# A minibinder for a Prochlorococcus marinus phospholipase

The target, a phospholipase from Prochlorococcus marinus or possibly one domain of it: MNLGAANVWSNFSYGYRNESPSGWLLNPDRSRLILFTRNEKSTRNNIMIFAHKYYANDLGEPSAIKSSSQMHLEKAWDKWHDLQLEGWTFEELELPESA

The starting design, a 94-residue minibinder: QKKKKLDDEDDDEDEEFTEEEEAIVEGFFAEFGLKGFLRKYKNNPNKAYDLAFQFFLQYIKKKGLSVKTKKRLRKLFKRRFRRNLKKVLEEEEQ

In silico complex, binder last:
Amino acid sequence: MNLGAANVWSNFSYGYRNESPSGWLLNPDRSRLILFTRNEKSTRNNIMIFAHKYYANDLGEPSAIKSSSQMHLEKAWDKWHDLQLEGWTFEELELPESA
Amino acid sequence: QKKKKLDDEDDDEDEEFTEEEEAIVEGFFAEFGLKGFLRKYKNNPNKAYDLAFQFFLQYIKKKGLSVKTKKRLRKLFKRRFRRNLKKVLEEEEQ
Repeated sequence: MNLGAANVWSNFSYGYRNESPSGWLLNPDRSRLILFTRNEKSTRNNIMIFAHKYYANDLGEPSAIKSSSQMHLEKAWDKWHDLQLEGWTFEELELPESA
Repeated sequence: QKKKKLDDEDDDEDEEFTEEEEAIVEGFFAEFGLKGFLRKYKNNPNKAYDLAFQFFLQYIKKKGLSVKTKKRLRKLFKRRFRRNLKKVLEEEEQ
């Protein structure tokens, strides 16, 4: 566990490296996940971001997709930041085996 | 193309912020050193914004604020960040 407060300035890399919100956010009670991914069919002039909502299992990992939505880049950043303000945390997770 | 009717987050230019809310954002910008930061990173505004916001999130986490207040602070943060970035860019035109 990182000491957080003393090294808050060193946490910039995950957000700074991405030109769009990307990755998993887990809600505070660990029951829901949202995966943000860039729609690779979108253009540089009109970047679109998927938000895929998942149920989370007992380990806080994605289990079943609940719903999906799509939004423009600026709105996606606002949503990403608002979720963090609501207590959602970034998680290093993999997609469940789909297919 | 600009079909944002599902987007309900808008910039309320007439939204009033309290002196305390303004002080929180101004206090962060002073502690963070926003002007120097922007002069260094002005060519990557989206990345600069997200990075500054991550530090702001940590700054306000300890203040015991309601979610509603935190979202108000995000709106104020966004507005003031953009204002400062605009000023830095205008200084570079000289």

The site centres on a helical stretch of the target, where W77, H81 and L85 offer rings and nonpolar surface alongside the acidic E74, D78, D82 and E86. The binder's helix 3 lies against the former and also reaches target W9, while its helix 4 brings lysines and arginines to the acids.

All structures here are computed, and each change in binding reflects how a structure prediction model rates the candidate's interface, not a measurement. Substitutions are always in the binder, and each candidate is built on and compared with the working design, the best so far.

## Binder helix 3 and its neighbours

The first candidate changes D to S at position 50 and K to R at position 71. D50 rests against target W77 and hydrogen-bonds to H81, while K71 touches target D82 and forms a salt bridge with E86. The candidate is predicted to bind worse, with no reliable placement on the target. Arginine keeps the charge, so serine's shorter reach is a plausible cause, though the two are not separated.

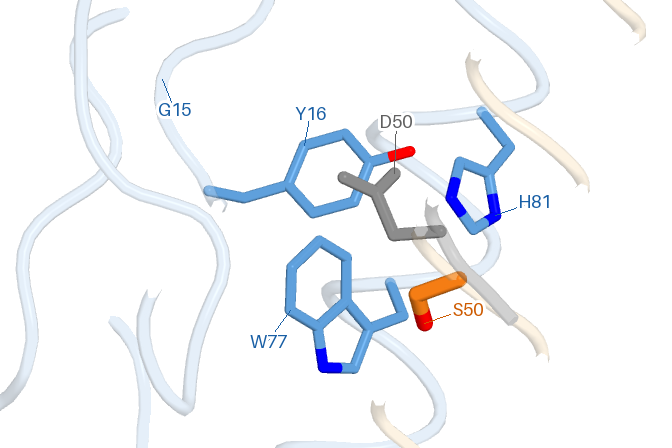
D to S at position 50 near target W77 and H81, with the old side chain gray, the new one orange and target residues blue. Only one of the repeated predictions is pictured each time, with dashes for its possible hydrogen bonds; the text goes by what most predictions agree on, which may be fewer bonds.

Next come N to D at position 44, K to F at position 47 and K to A at position 86. Of the old residues, only K47 meets the target, grazing its loop residues N18 and E19. The modelled interface improves greatly, and this becomes the working design. In a shifted pose, F47 lies against target Y16 and R17, and binder N46 gains contact with E19 and a hydrogen bond to W77. Positions 44 and 86 still make no lasting contact. A flat ring may suit this loop better than a flexible lysine, but the credit belongs to the set.

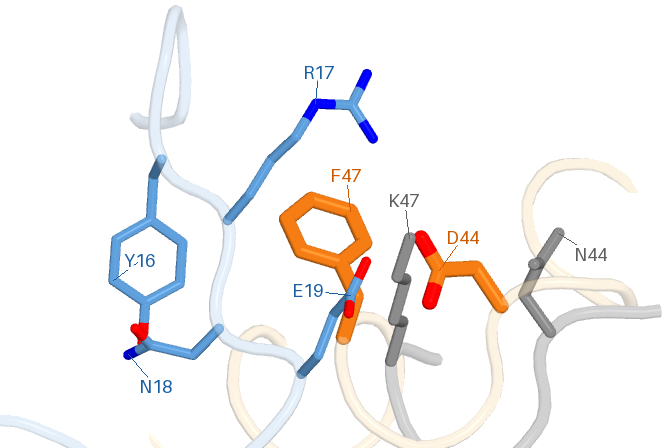
K to F at position 47 and N to D at position 44, with target Y16, R17, N18 and E19.

Another candidate changes F to M at position 37, which touches target W9, and F to W at position 47, which touches Y16 and R17. It scores below the working design. M37 still meets W9, but W47 moves to target F12 and G15, the pose shifts, and binder N46 loses its hydrogen bond to W77. The larger ring may displace the start of helix 3.

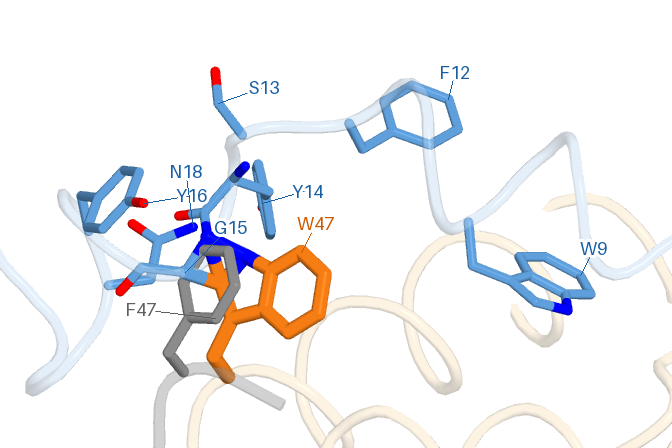
F to W at position 47, with target residues including F12, G15 and Y16.

N to D at position 43 and F to H at position 81 both replace residues without steady target contacts. This candidate is predicted to bind better and is carried forward. Neither new residue engages the target, although the pose shifts and binder L57 leaves target Q84. The contacts do not explain the gain.

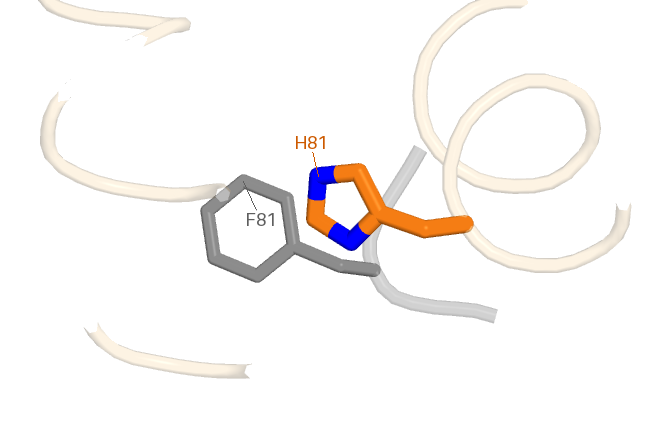
F to H at binder position 81, with no target residue near enough to draw.

## Around target H81 and L85

The following pair is F to Y at position 53, which lies against target H81 and L85, and L to D at position 57, which touches L85. Predicted binding is much weaker, and the model cannot settle on a pose. Both substitutions put polar groups beside a leucine, and shielding aspartate's charge from water there is probably especially costly.

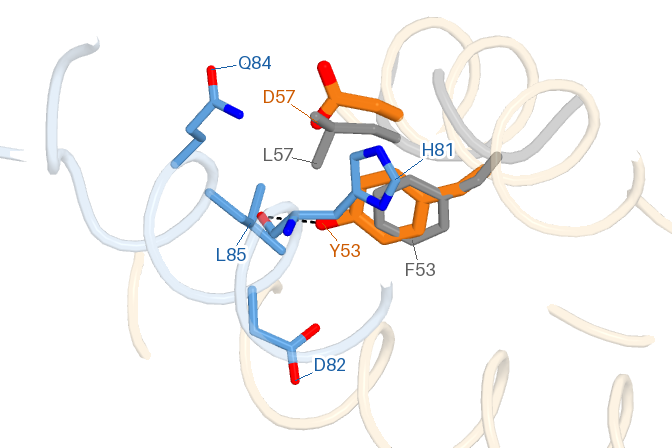
F to Y at position 53 and L to D at position 57, with target H81, D82, Q84 and L85.

F to L at position 47 comes with R to Y at position 74. F47 now only brushes target Y16, whereas R74 lies along H81 and L85 and forms salt bridges with D78 and D82. The modelled interface deteriorates sharply, leaving no dependable pose. Arginine offers both a nonpolar stem and a charged tip, and tyrosine's lack of that charge is a likely cause.

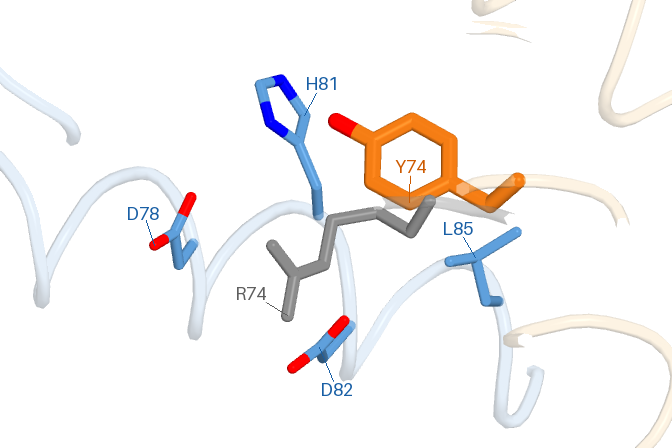
R to Y at position 74, with target D78, H81, D82 and L85.

The next candidate has Q to F at position 54, which hydrogen-bonds to target Q84, and R to F at position 74, the partner of D78 and D82. It scores far below the working design and is not placed with confidence. Phenylalanine can supply neither the hydrogen bond nor the salt bridges, so either loss may matter.

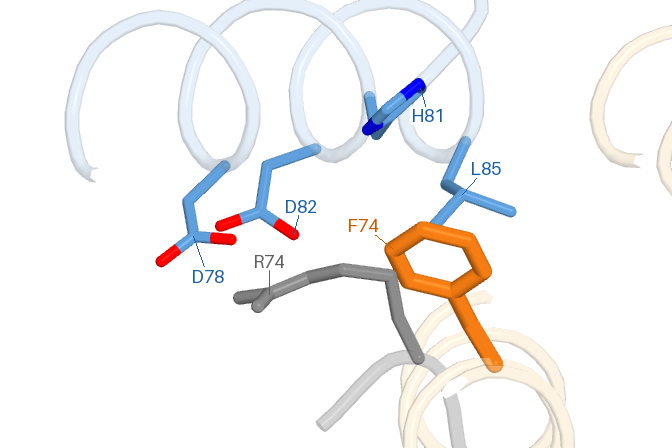
R to F at position 74, with target D78, H81, D82 and L85.

Y to I at position 41, L to A at position 51 and K to R at position 70 arrive together. Y41 skims target W9, L51 sits against it, and K70 touches L85. The result is predicted to bind worse. I41 makes no lasting contact, and A51 meets target F12 instead of W9. R70 adds a hydrogen bond to the backbone of L85, which binder I60 now also touches. These gains may not make up for reduced cover over the tryptophan.

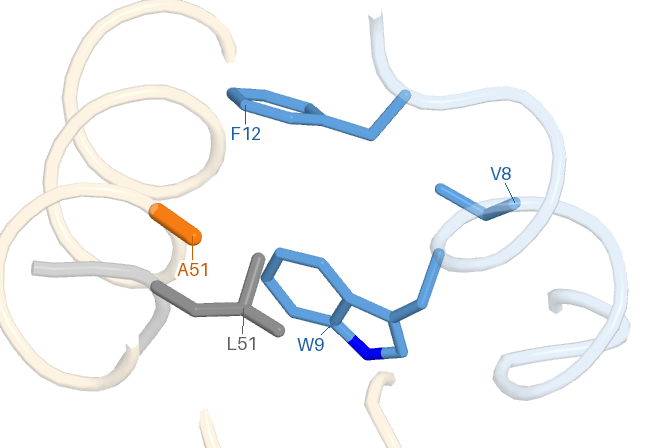
L to A at position 51, with target V8, W9 and F12.

## Target W77 and the flanks of the site

N to S at position 46 is paired with Y to R at position 49. N46 hydrogen-bonds to target W77 and the backbone of E19, and Y49 rests on W77 and H81. This candidate is predicted to bind far worse, and its placement is uncertain. Serine may be too short to link loop and helix, while arginine gives up an aromatic ring.

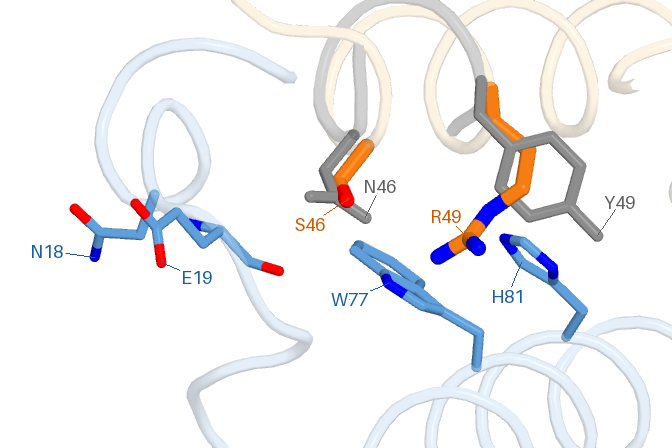
N to S at position 46 and Y to R at position 49, laid onto the earlier design's pose, with target N18, E19, W77 and H81.

Another pairing is N to K at position 46, the link between target E19 and W77, and K to W at position 70, beside L85. The score falls far below that of the working design, with no convincing pose. Lysine cannot both donate and accept hydrogen bonds as asparagine does, and tryptophan may crowd L85.

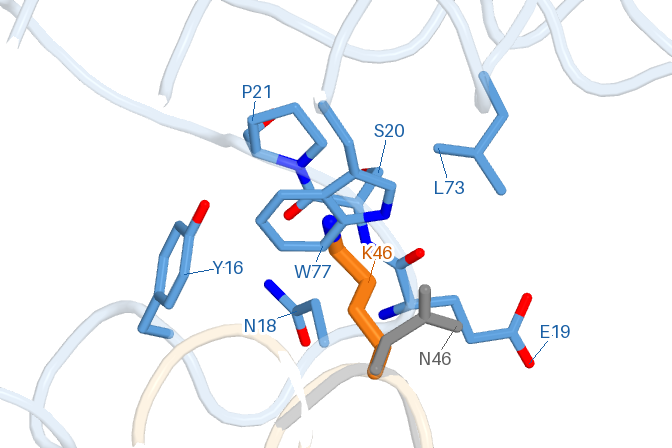
N to K at position 46, laid onto the earlier design's pose, with target residues including N18, E19 and W77.

F to W at position 37, beside target W9, accompanies R to F at position 74, which bridges to D78 and D82. The modelled interface deteriorates greatly. F74 still touches target H81 and L85, but the salt bridges vanish. In the shifted pose W37 meets target M1, binder F32 reaches L3, and binder F53 and L57 reach Q84, while N46 loses its hydrogen bonds. As with the earlier rings at position 74, nonpolar contact appears unable to replace the charge.

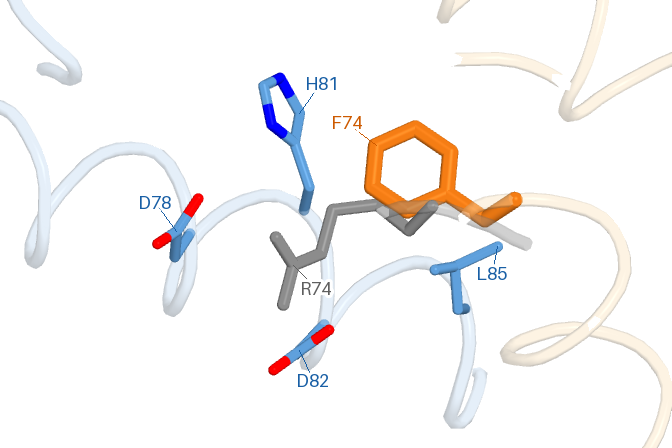
R to F at position 74, beside target D78, H81, D82 and L85.

Next are N to R at position 46, which bonds to target E19 and W77, and K to S at position 78, which forms salt bridges with target E74 and D78. Binding is predicted to be far weaker, and no trustworthy pose emerges. Arginine may be too long for the asparagine's place, and serine leaves the acids without their lysine.

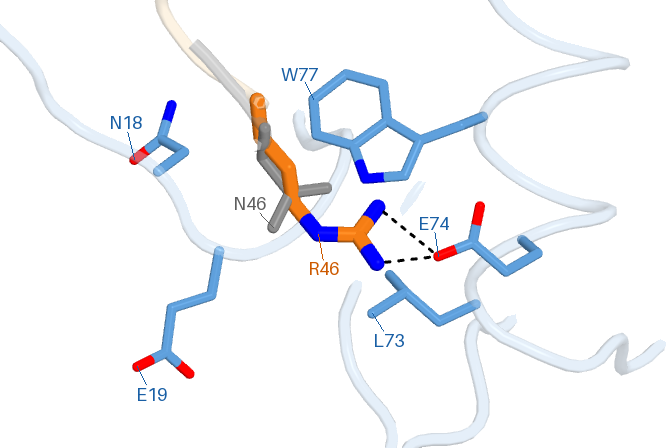
N to R at position 46, with target N18, E19, L73, E74 and W77.

A further candidate combines F to V at position 53, F to M at position 55 and K to A at position 78. The old residues meet, respectively, target H81 and L85, W9, and E74 and D78. It scores far lower, and the model cannot dock it reliably. Aromatic surface and a positive charge disappear together, so the cause remains ambiguous.

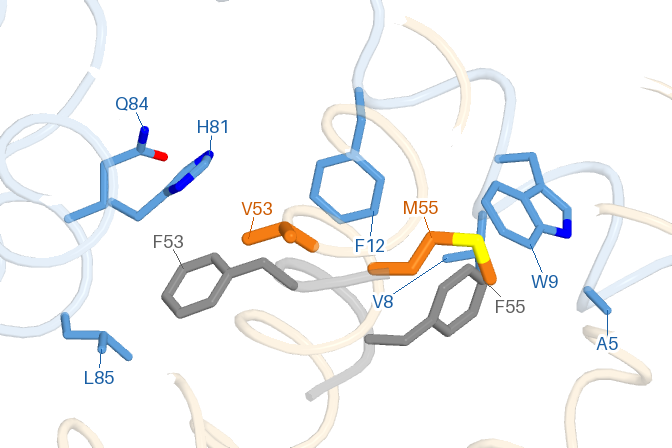
F to M at position 55 and F to V at position 53, with target residues including W9, H81 and L85.

L to F at position 51 and F to Y at position 55, both touching target W9, are combined with K to E at position 71, the partner of E86. The candidate is predicted to bind much worse and has no well-defined pose. Glutamate would probably be repelled by target D82 and E86, though added bulk near W9 could contribute.

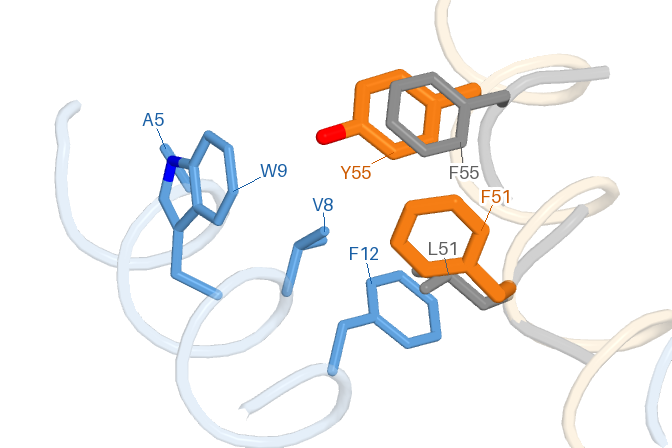
F to Y at position 55 and L to F at position 51, with target A5, V8, W9 and F12.

N to H at position 46, which bonds to target E19 and W77, comes with Q to T at position 58, which touches target L3. The modelled interface deteriorates markedly. H46 rests against L73 and W77 without the hydrogen bonds, and T58 has no steady contact. Binder Y49 also leaves target W77, and R74 leaves H81. Asparagine's compact amide seems hard to replace, although it is never changed alone.

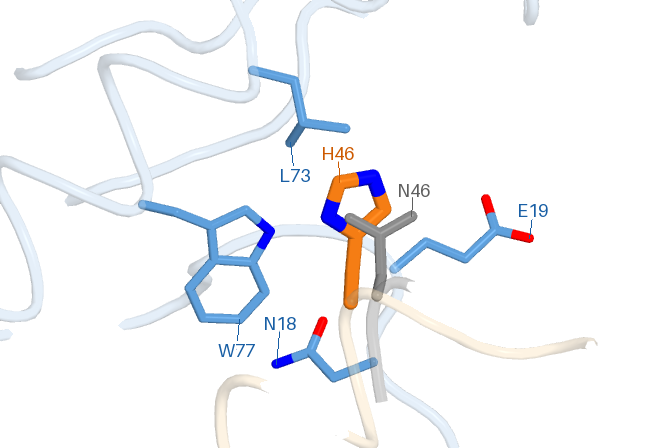
N to H at position 46, with target N18, E19, L73 and W77.

L to H at position 57, against target L85, is joined by L to I at position 89, which makes no steady contact. This candidate is predicted to bind more tightly and becomes the working design. H57 touches both Q84 and L85, I89 stays out of contact, and binder F37 and F55 release target W9. Unlike aspartate, histidine offers a mostly uncharged ring that may suit a polar and a nonpolar neighbour at once, though its effect is not isolated.

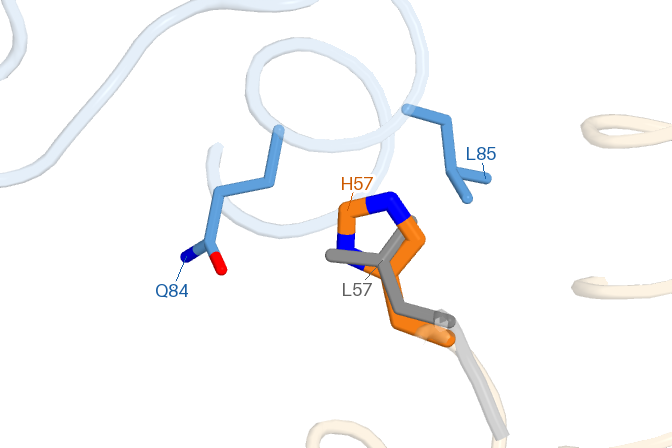
L to H at position 57, with target Q84 and L85.

## The whole interface

That last candidate is the best overall, with a confidently modelled interface, and is predicted to bind far better than the start. It carries D43, D44, F47, H57, H81, A86 and I89.

The final design: QKKKKLDDEDDDEDEEFTEEEEAIVEGFFAEFGLKGFLRKYKDDPNFAYDLAFQFFHQYIKKKGLSVKTKKRLRKLFKRRHRRNLAKVIEEEEQ

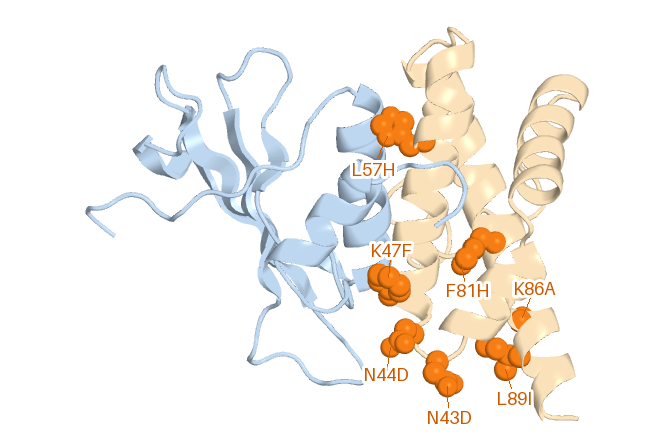
The final complex, with the target pale blue, the binder pale orange and side chains that differ from the start as orange spheres.

Since substitutions always come in groups, preferences at single positions are inferences. On helix 4, the predictions favor positive side chains facing the target's acids: R74 for D78 and D82, K71 for E86, K78 for E74 and D78, and R82 for E74.

On helix 3, they favor aromatic Y49 and F53 over the target's W77, H81 and L85, with H57 beside Q84 and L85 and nonpolar L51 against W9. Polar N46, D50 and Q54 supply hydrogen bonds. At the target's loop, F47 lies against F12 and R17 and makes a backbone hydrogen bond with N18, while D44 now forms a salt bridge with R17.

The predictions argue against aromatic rings at position 74, small uncharged residues at 78, acids at 57 or 71, tryptophan at 47, and replacing the asparagine at 46.